The target is a NUDIX domain-containing protein from a Candidatus Saccharibacteria bacterium.

Target sequence: MVERQQVRLAVYIIFRNQEGKILFIRRHNTGWKDGEYTLPAGHVDPGETAISACIHESFEEVCLKIKPEDLRLINTTQYQKPDASEPNYINLYFECLDYEGSPRIGEPEKCDDLIWVGTNEFHTIPIIDSVLLSLKAALNNIPYSSIGFKNK

Starting minibinder sequence: DELREEVEKIIEIIKELLDNGKSPAEVKRIIAGMTNEQFNLFYQILQQDDPDVLQRIQQKFGEDHQ

Co-folded model of the target and the binder:
Amino acid sequence: MVERQQVRLAVYIIFRNQEGKILFIRRHNTGWKDGEYTLPAGHVDPGETAISACIHESFEEVCLKIKPEDLRLINTTQYQKPDASEPNYINLYFECLDYEGSPRIGEPEKCDDLIWVGTNEFHTIPIIDSVLLSLKAALNNIPYSSIGFKNK
Amino acid sequence: DELREEVEKIIEIIKELLDNGKSPAEVKRIIAGMTNEQFNLFYQILQQDDPDVLQRIQQKFGEDHQ
Repeated sequence: MVERQQVRLAVYIIFRNQEGKILFIRRHNTGWKDGEYTLPAGHVDPGETAISACIHESFEEVCLKIKPEDLRLINTTQYQKPDASEPNYINLYFECLDYEGSPRIGEPEKCDDLIWVGTNEFHTIPIIDSVLLSLKAALNNIPYSSIGFKNK
Repeated sequence: DELREEVEKIIEIIKELLDNGKSPAEVKRIIAGMTNEQFNLFYQILQQDDPDVLQRIQQKFGEDHQ
């Protein structure tokens, strides 16, 4: 039998304010990359669409209500974890064109900061490496990224 | 022009940092500090002229998740 590659799916949501700044959250007390900034994000669960994951993660993590028609996929990143025995990820980066509410920390046990950062200010905060590279690609009209692969 | 010369200098610095194996945080700071115009040209030059360097950067940015 031929084995097919299995992947995990995750969504990342890019929110902008009126100044064009991007919303970041800081990981806290999770055991992985704590103290580093990332985008609102989450796994796509079995039986759920990526759009549905964006909607509930946006509300759960940053208390923003969004509609499916306001989401636009702008980058897909194929990510290989350092442990090659684990499945790799397909990380879907969505731009959110409109939202309802003001962002606030929705999961304070796992997140201890929420800030708006200008696209020329990414160097001023510790952003998770793969998120930084994928976000730079997404914001610059590069629709596909690969990160962590050693072969070729 | 001046933008291309700036970006080519940045690429040269990143190549040296990658070859010496000493400053992954410095490569990250350089990439994070680029403007959109610099990053677009940086990516274009590497993809066309030095795709192996681009792959090394992409590999390095996956390793720092530990």

All structures and outcomes here are computed rather than measured, and real binding may differ.

Problem: Is a variant with histidine in place of the binder's Gln58, alanine in place of Gly62 and tyrosine in place of His65 predicted to bind worse than the starting design?

Solution: Yes, far worse. Originally, Gln58 in helix 4 rests against target Ser146, the Gly62 backbone hydrogen-bonds to target Tyr79, and loop residue His65 touches target Trp32 and Tyr79. The variant has no reliable placement, and no single substitution can be blamed. The starting design remains the current lead.

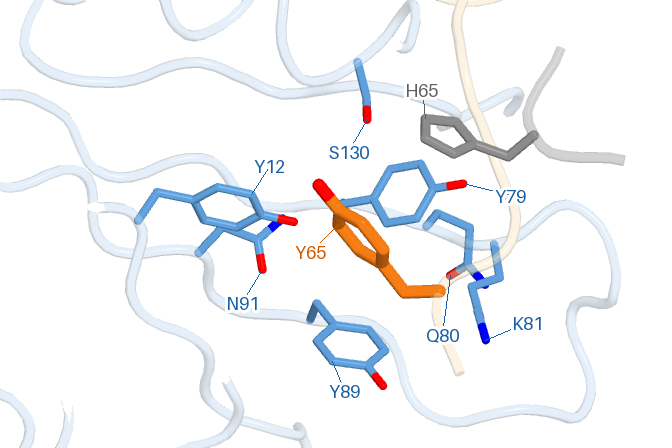
Tyrosine in place of His65, overlaid on the earlier pose near target Tyr79, Tyr89 and Asn91, with the old side chain gray, the new one orange and target residues blue. Dashes in these pictures mark polar contacts in a single prediction; some don't hold up in repeat predictions, and the text doesn't count them.

Problem: Should histidine in place of the binder's Gln59 go into affinity maturation?

Solution: It is optional; predicted binding is about the same. In helix 4, Gln59 touches target Lys150, and histidine adds Gly148 and Phe149. Binder Gln55 loses its hydrogen bond to the target Asn151 backbone, perhaps offsetting that gain. The lead keeps glutamine.

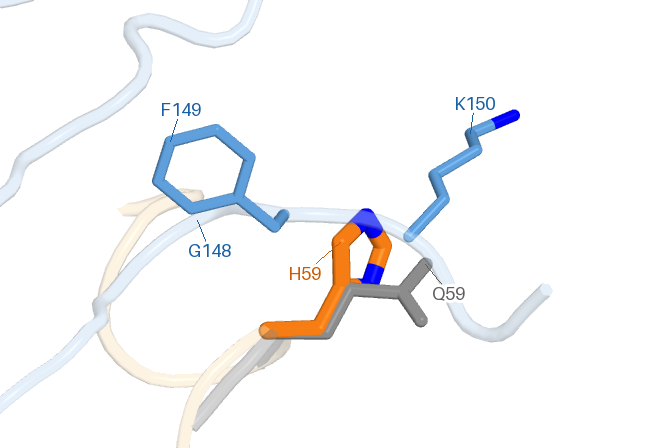
Histidine in place of Gln59, beside target Gly148, Phe149 and Lys150.

Problem: Identify the predicted impact of phenylalanine in place of the binder's Asn40.

Solution: Predicted binding strength decreases, so the lead stands. Both side chains only graze target Asn140 from helix 3. The contacts do not explain the loss, though the greasy ring finds no new partner.

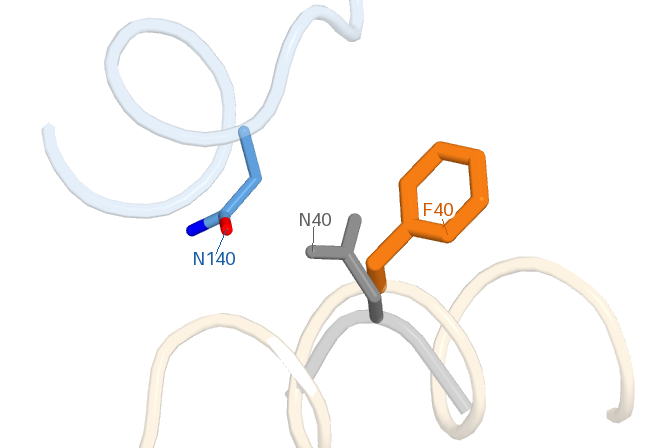
Phenylalanine in place of Asn40, near target Asn140.

Problem: Should we expect weaker binding with aspartate in place of the binder's Asn36, glutamate in place of Tyr43 and asparagine in place of Gln55?

Solution: Yes, much weaker is predicted, and the variant is dropped. In helix 3, Asp36 adds a hydrogen bond to target Asn140, while Glu43 replaces an aromatic ring with a charge against hydrophobic target Ile142. In helix 4, Asn55 trades the bond to target Asn151 for contact with Lys152. The charge beside Ile142 is a plausible but unproven cause.

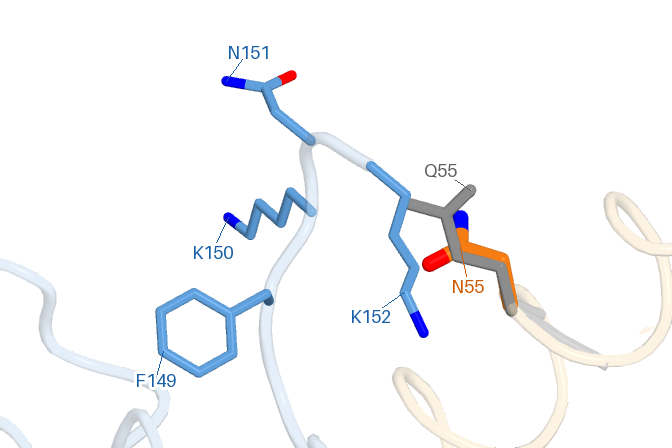
Asparagine in place of Gln55, near target Asn151 and Lys152.

Problem: Is the variant with aspartate in place of the binder's Gly62 predicted to bind worse than the current lead?

Solution: Yes, far worse, so glycine stays. Its backbone bonds to target Tyr79 at the end of helix 4, whereas the aspartate variant finds no dependable pose. This spot may need glycine's small size or backbone freedom.

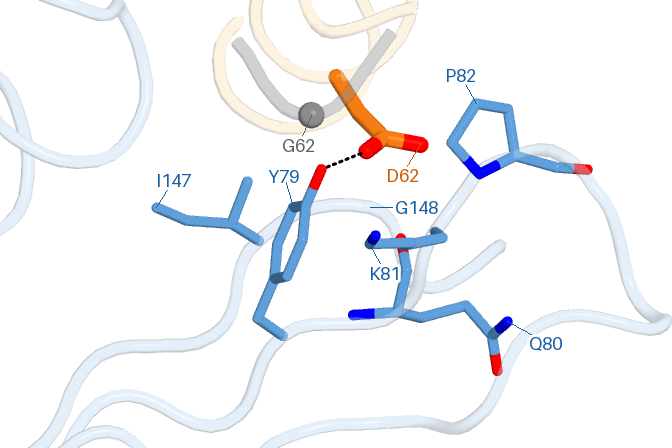
Aspartate in place of Gly62, near target Tyr79, Pro82 and Ile147.

Problem: Does histidine in place of the binder's Gln58, on its own, belong in affinity maturation?

Solution: No; it is predicted to undermine binding severely. Histidine keeps the backbone bond with target Gly148 and trades packing on Ser146 for a bond to its backbone and contact with Leu133. These contacts do not explain the drop, though a rigid ring may fit less well than a flexible chain.

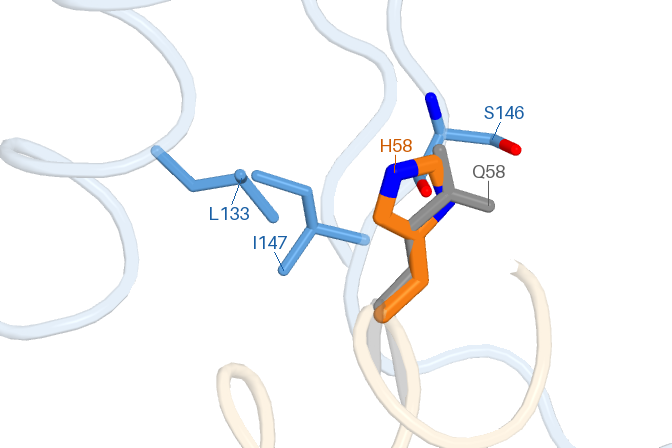
Histidine in place of Gln58, beside target Leu133, Ser146 and Ile147.

Problem: What is the computed effect of phenylalanine in place of the binder's Glu63?

Solution: Predicted binding weakens, and the lead is unchanged. Glu63, in the terminal loop, only brushes target Pro82. Phenylalanine settles against it, but binder Gln55 loses its bond to target Asn151, so the local gain may carry a cost elsewhere.

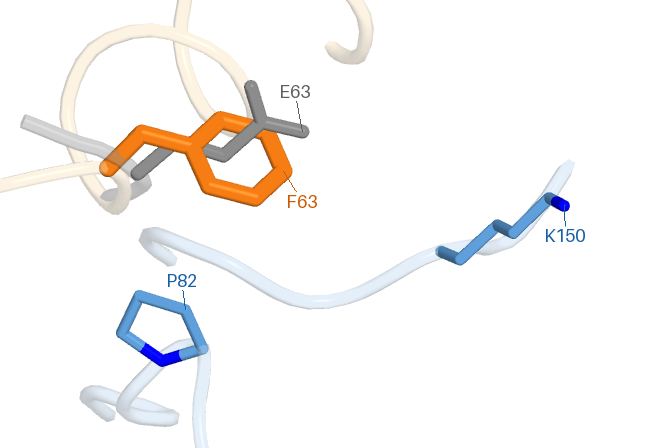
Phenylalanine in place of Glu63, near target Pro82 and Lys150.

Problem: In deciding what to keep, should we expect glycine in place of the binder's Ala32 to weaken binding?

Solution: No, it is predicted to bind better and becomes the current lead. Ala32 in helix 2 lies against target Phe122, His123 and Leu132. Glycine instead forms a backbone-to-backbone hydrogen bond with Phe122, and binder Arg29 gains contact with target His123. Removing the methyl group probably lets the backbones approach.

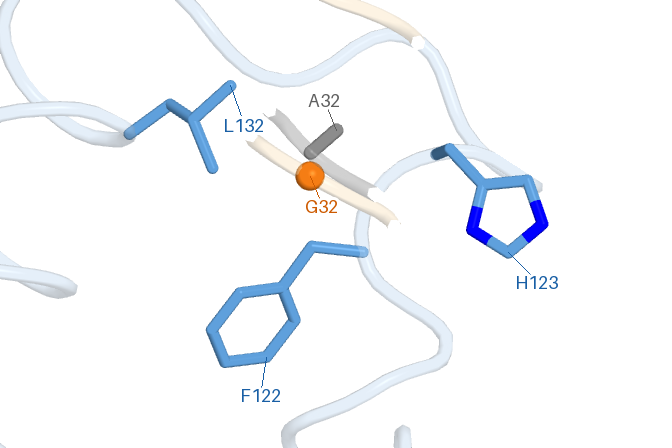
Glycine in place of Ala32, beside target Phe122, His123 and Leu132.

Problem: Is a variant with serine in place of the binder's Gly33, histidine in place of Gln59 and lysine in place of Glu63 predicted to trail the current lead?

Solution: Yes, it fares worse and is dropped. Ser33 in helix 2 presses on target His123, which glycine only skims. His59 again spans target Gly148 to Lys150, Lys63 hardly reaches target Pro82, and binder Asp64 loses a salt bridge with target Lys33. Since His59 was neutral earlier, suspicion falls on the other substitutions.

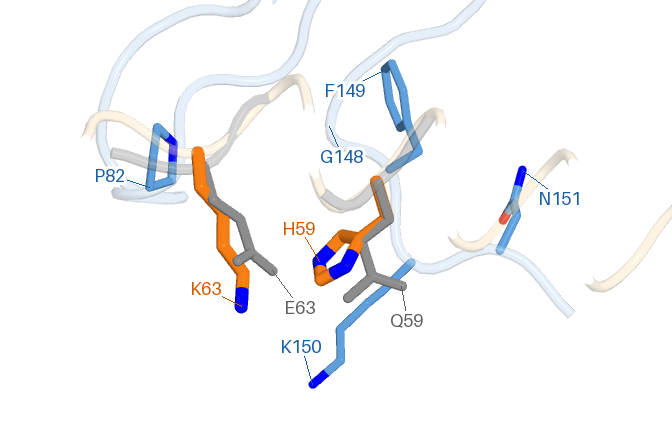
Histidine in place of Gln59 and lysine in place of Glu63, near target Pro82, Phe149 and Lys150.

Problem: Should glutamate in place of the binder's Lys28 go forward?

Solution: No; predicted binding suffers greatly. From helix 2, Lys28 forms a salt bridge with target Asp129 and a hydrogen bond to the Ile127 backbone. Glutamate loses both and brings like charges together, which probably repel. The bond between binder Gly32 and target Phe122 also disappears.

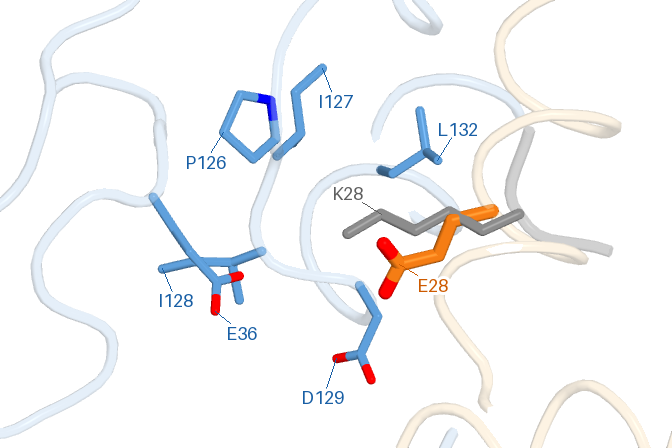
Glutamate in place of Lys28, near target Ile127, Asp129 and Leu132.

Problem: Identify the predicted impact of alanine in place of the binder's Gln59.

Solution: Predicted binding is essentially unaffected, and the lead stays. Alanine gives up contact with target Lys150, while binder Gln55 gains a bond to the target Phe149 backbone. With histidine also tolerated, this side chain seems to contribute little.

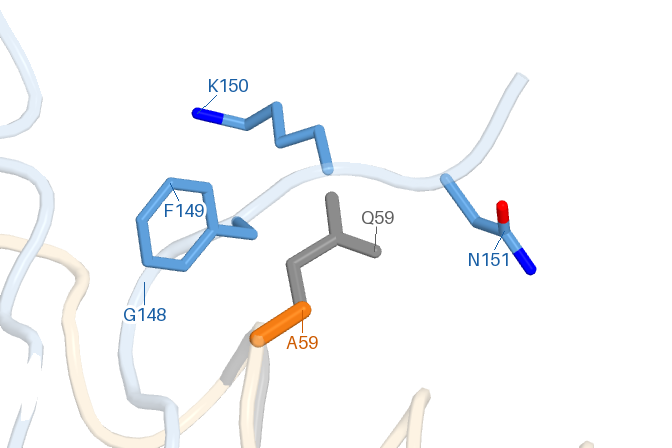
Alanine in place of Gln59, near target Gly148, Phe149 and Lys150.

Problem: Should we expect weaker binding with arginine in place of the binder's Asn36, proline in place of Phe61 and lysine in place of Glu63?

Solution: Yes, far weaker is predicted, so none is kept. In the lead, Asn36 touches target Asn140, and Phe61 lies against target Asp129 and Leu133, its backbone bonded to Ser130. The variant cannot be placed reliably. Proline removes the ring and could disrupt helix 4, but its effect is not isolated.

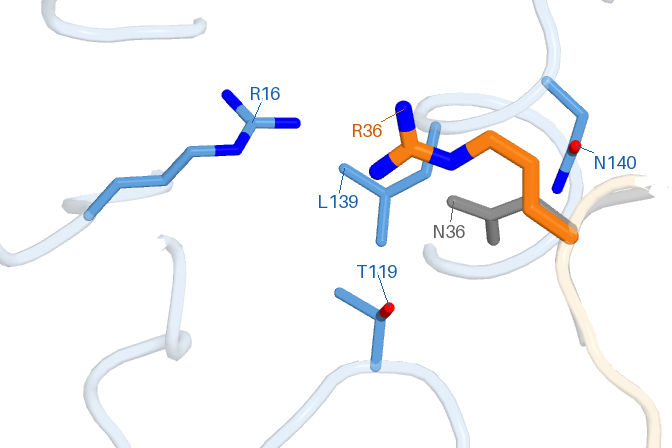
Arginine in place of Asn36, overlaid on the earlier pose near target Leu139 and Asn140.

Problem: Is the variant with serine in place of the binder's Pro24 predicted to bind worse than the current lead?

Solution: No, better, and it takes the lead. Pro24 in helix 2 has no consistent target contact. Serine, which unlike proline can donate hydrogen bonds, bonds to target Asp129, a likely source of the gain. Binder Ile31 also gains contact with target Lys136.

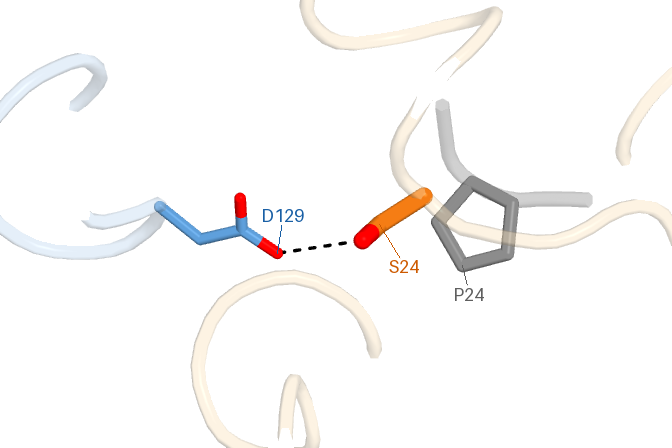
Serine in place of Pro24, beside target Asp129.

Problem: Should arginine in place of the binder's Lys28, glycine in place of Asn40 and glutamate in place of Gln58 go into affinity maturation?

Solution: Yes; together they are predicted to boost binding and become the current lead. Arg28 keeps the salt bridge with target Asp129 but loses the Ile127 bond. Gly40 bonds to target Asn140 through its own backbone, and Glu58 adds contact with target Leu133. Binder Ile31 and Phe39 gain hydrophobic packing on target Leu132 and Leu133, respectively. This variant cannot apportion the credit.

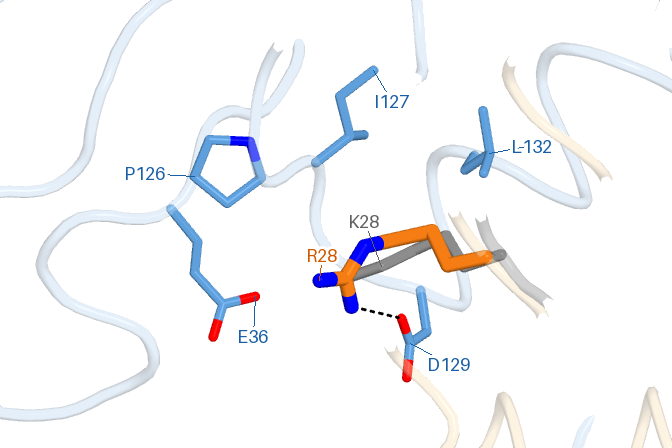
Arginine in place of Lys28, near target Ile127, Asp129 and Leu132.

Problem: What is the computed effect of threonine in place of the binder's Gly33?

Solution: Predicted binding decreases, so glycine stays. Threonine leans on target His123, as serine did, while binder Phe39 loses contact with target Asn140. A side chain here may nudge the binder out of position.

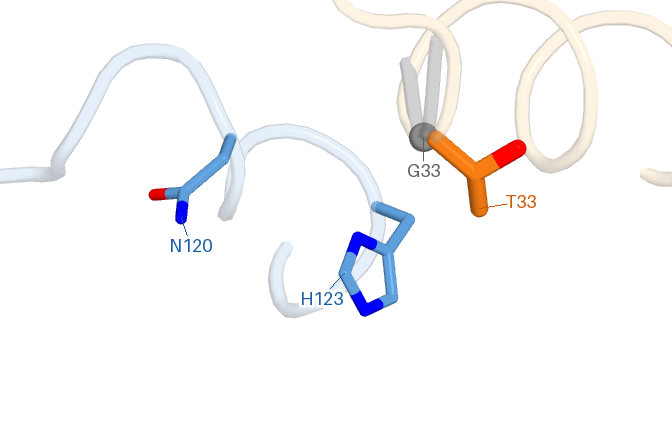
Threonine in place of Gly33, near target Asn120 and His123.

Problem: Should we expect weaker binding with asparagine in place of the binder's Gly33, isoleucine in place of Glu63 and serine in place of Asp64?

Solution: Yes, much weaker is predicted, and the lead stands. Asn33 bonds to target His123, Ile63 scarcely touches target Pro82, and Ser64 bonds to target Lys33 and Asp129. Binder Gln66 loses contact with target Trp32. The new bonds do not explain the decline, though it fits the earlier losses on replacing Gly33.

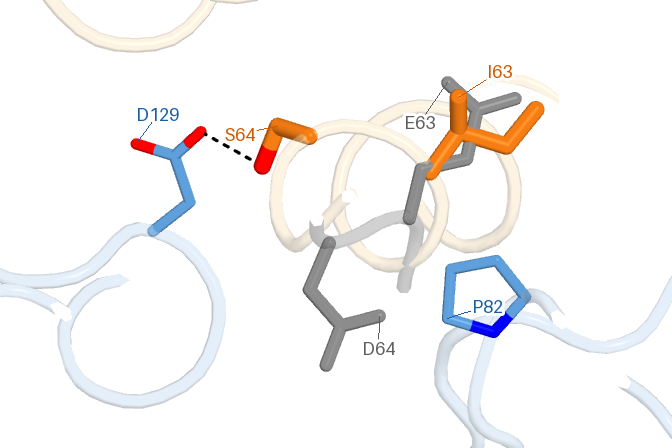
Serine in place of Asp64 and isoleucine in place of Glu63, near target Pro82 and Asp129, with the old binder overlaid on the new pose.

Problem: Is a variant with phenylalanine in place of the binder's Ile31, glutamine in place of Glu58 and glutamate in place of Lys60 predicted to trail the current lead?

Solution: Yes, by far, and it is dropped. Phe31 in helix 2 reaches target Leu133, while binder Phe39 loses that contact and Ser24 loses its bond to target Asp129. Gln58 adds contact with target Ser146, and position 60 stays unengaged. The larger ring may displace its neighbors, though no substitution is isolated.

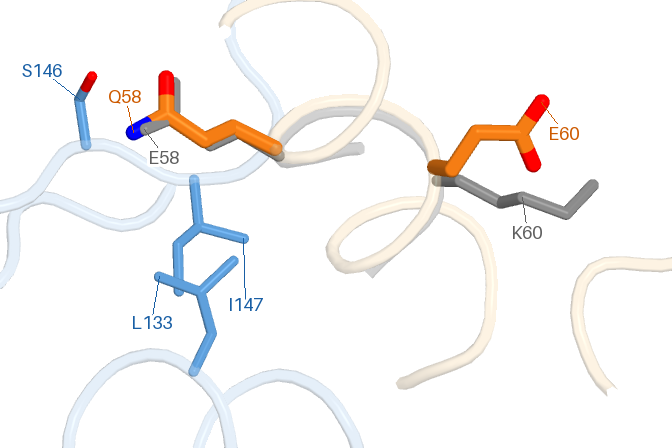
Glutamine in place of Glu58 and glutamate in place of Lys60, with target Leu133, Ser146 and Ile147.

Problem: Should methionine in place of the binder's Gly62 go forward?

Solution: No; predicted binding falls sharply. Methionine lies against target Tyr79 and Pro82, but the backbone bond to Tyr79 is lost, as is the backbone pairing of binder Glu58 with target Gly148. As with aspartate, a side chain seems to disturb a close backbone fit.

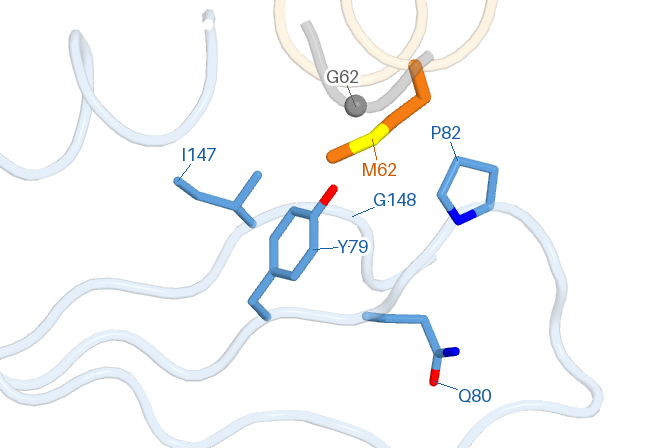
Methionine in place of Gly62, near target Tyr79, Pro82 and Gly148, with the old binder overlaid on the new pose.

Problem: Identify the predicted impact of lysine in place of the binder's Arg28.

Solution: Predicted binding decreases, so arginine stays. Lysine keeps the salt bridge with target Asp129 but loses contact with Leu132. Binder Ser24, Ile31 and Phe39 also lose contacts with target Asp129, Leu132 and Asn140, respectively. This reversal suggests that arginine helps in the current lead through its reach and shape, beyond charge alone.

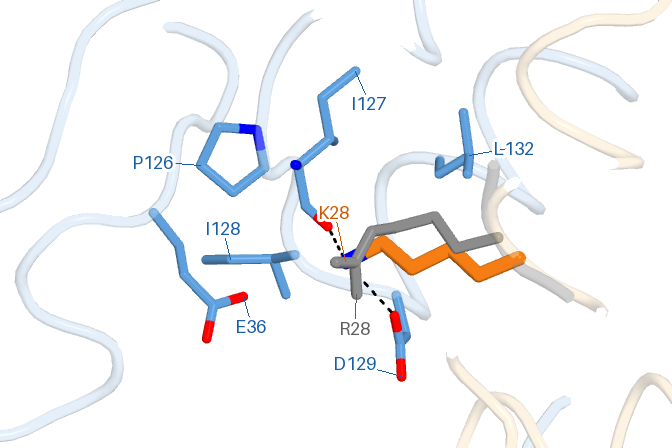
Lysine in place of Arg28, near target Ile127, Asp129 and Leu132.

The best design carries Ser24, Arg28, Gly32, Gly40 and Glu58. It is predicted to bind far better than the starting design, with a confidently modelled interface.

Final sequence: DELREEVEKIIEIIKELLDNGKSSAEVRRIIGGMTNEQFGLFYQILQQDDPDVLQRIEQKFGEDHQ

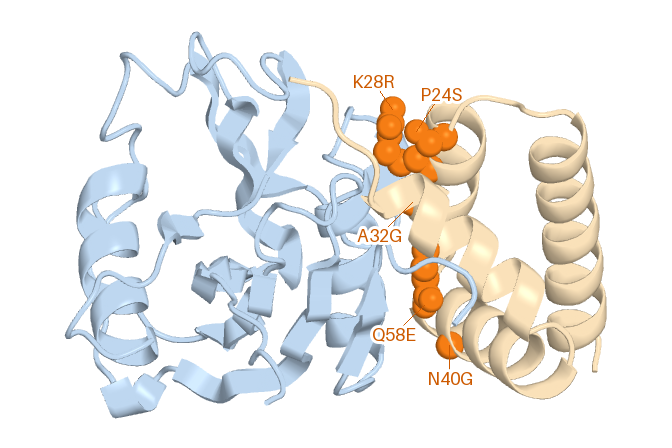
The final complex, with the target pale blue, the binder pale orange and side chains that differ from the start as orange spheres.

The predictions favor a binder that meets target Asp129 with a hydrogen-bond donor at position 24 and a positive charge, preferably arginine, at 28. They favor glycine at binder positions 32, 33 and 62, apparently allowing a close approach to target Phe122, His123 and Tyr79. Binder Ile31, Phe39, Tyr43 and Phe61 supply hydrophobic packing across target Leu132, Leu133, Lys136 and Ile142, although none is tested alone. Gly40 and Glu58 bond through their backbones to target Asn140 and Gly148, but are supported only in combination, while position 59 is tolerant. The predictions disfavor a negative charge at binder position 28, side chains at 33 and 62, histidine at 58, and phenylalanine at 40 or 63, even where these add contacts.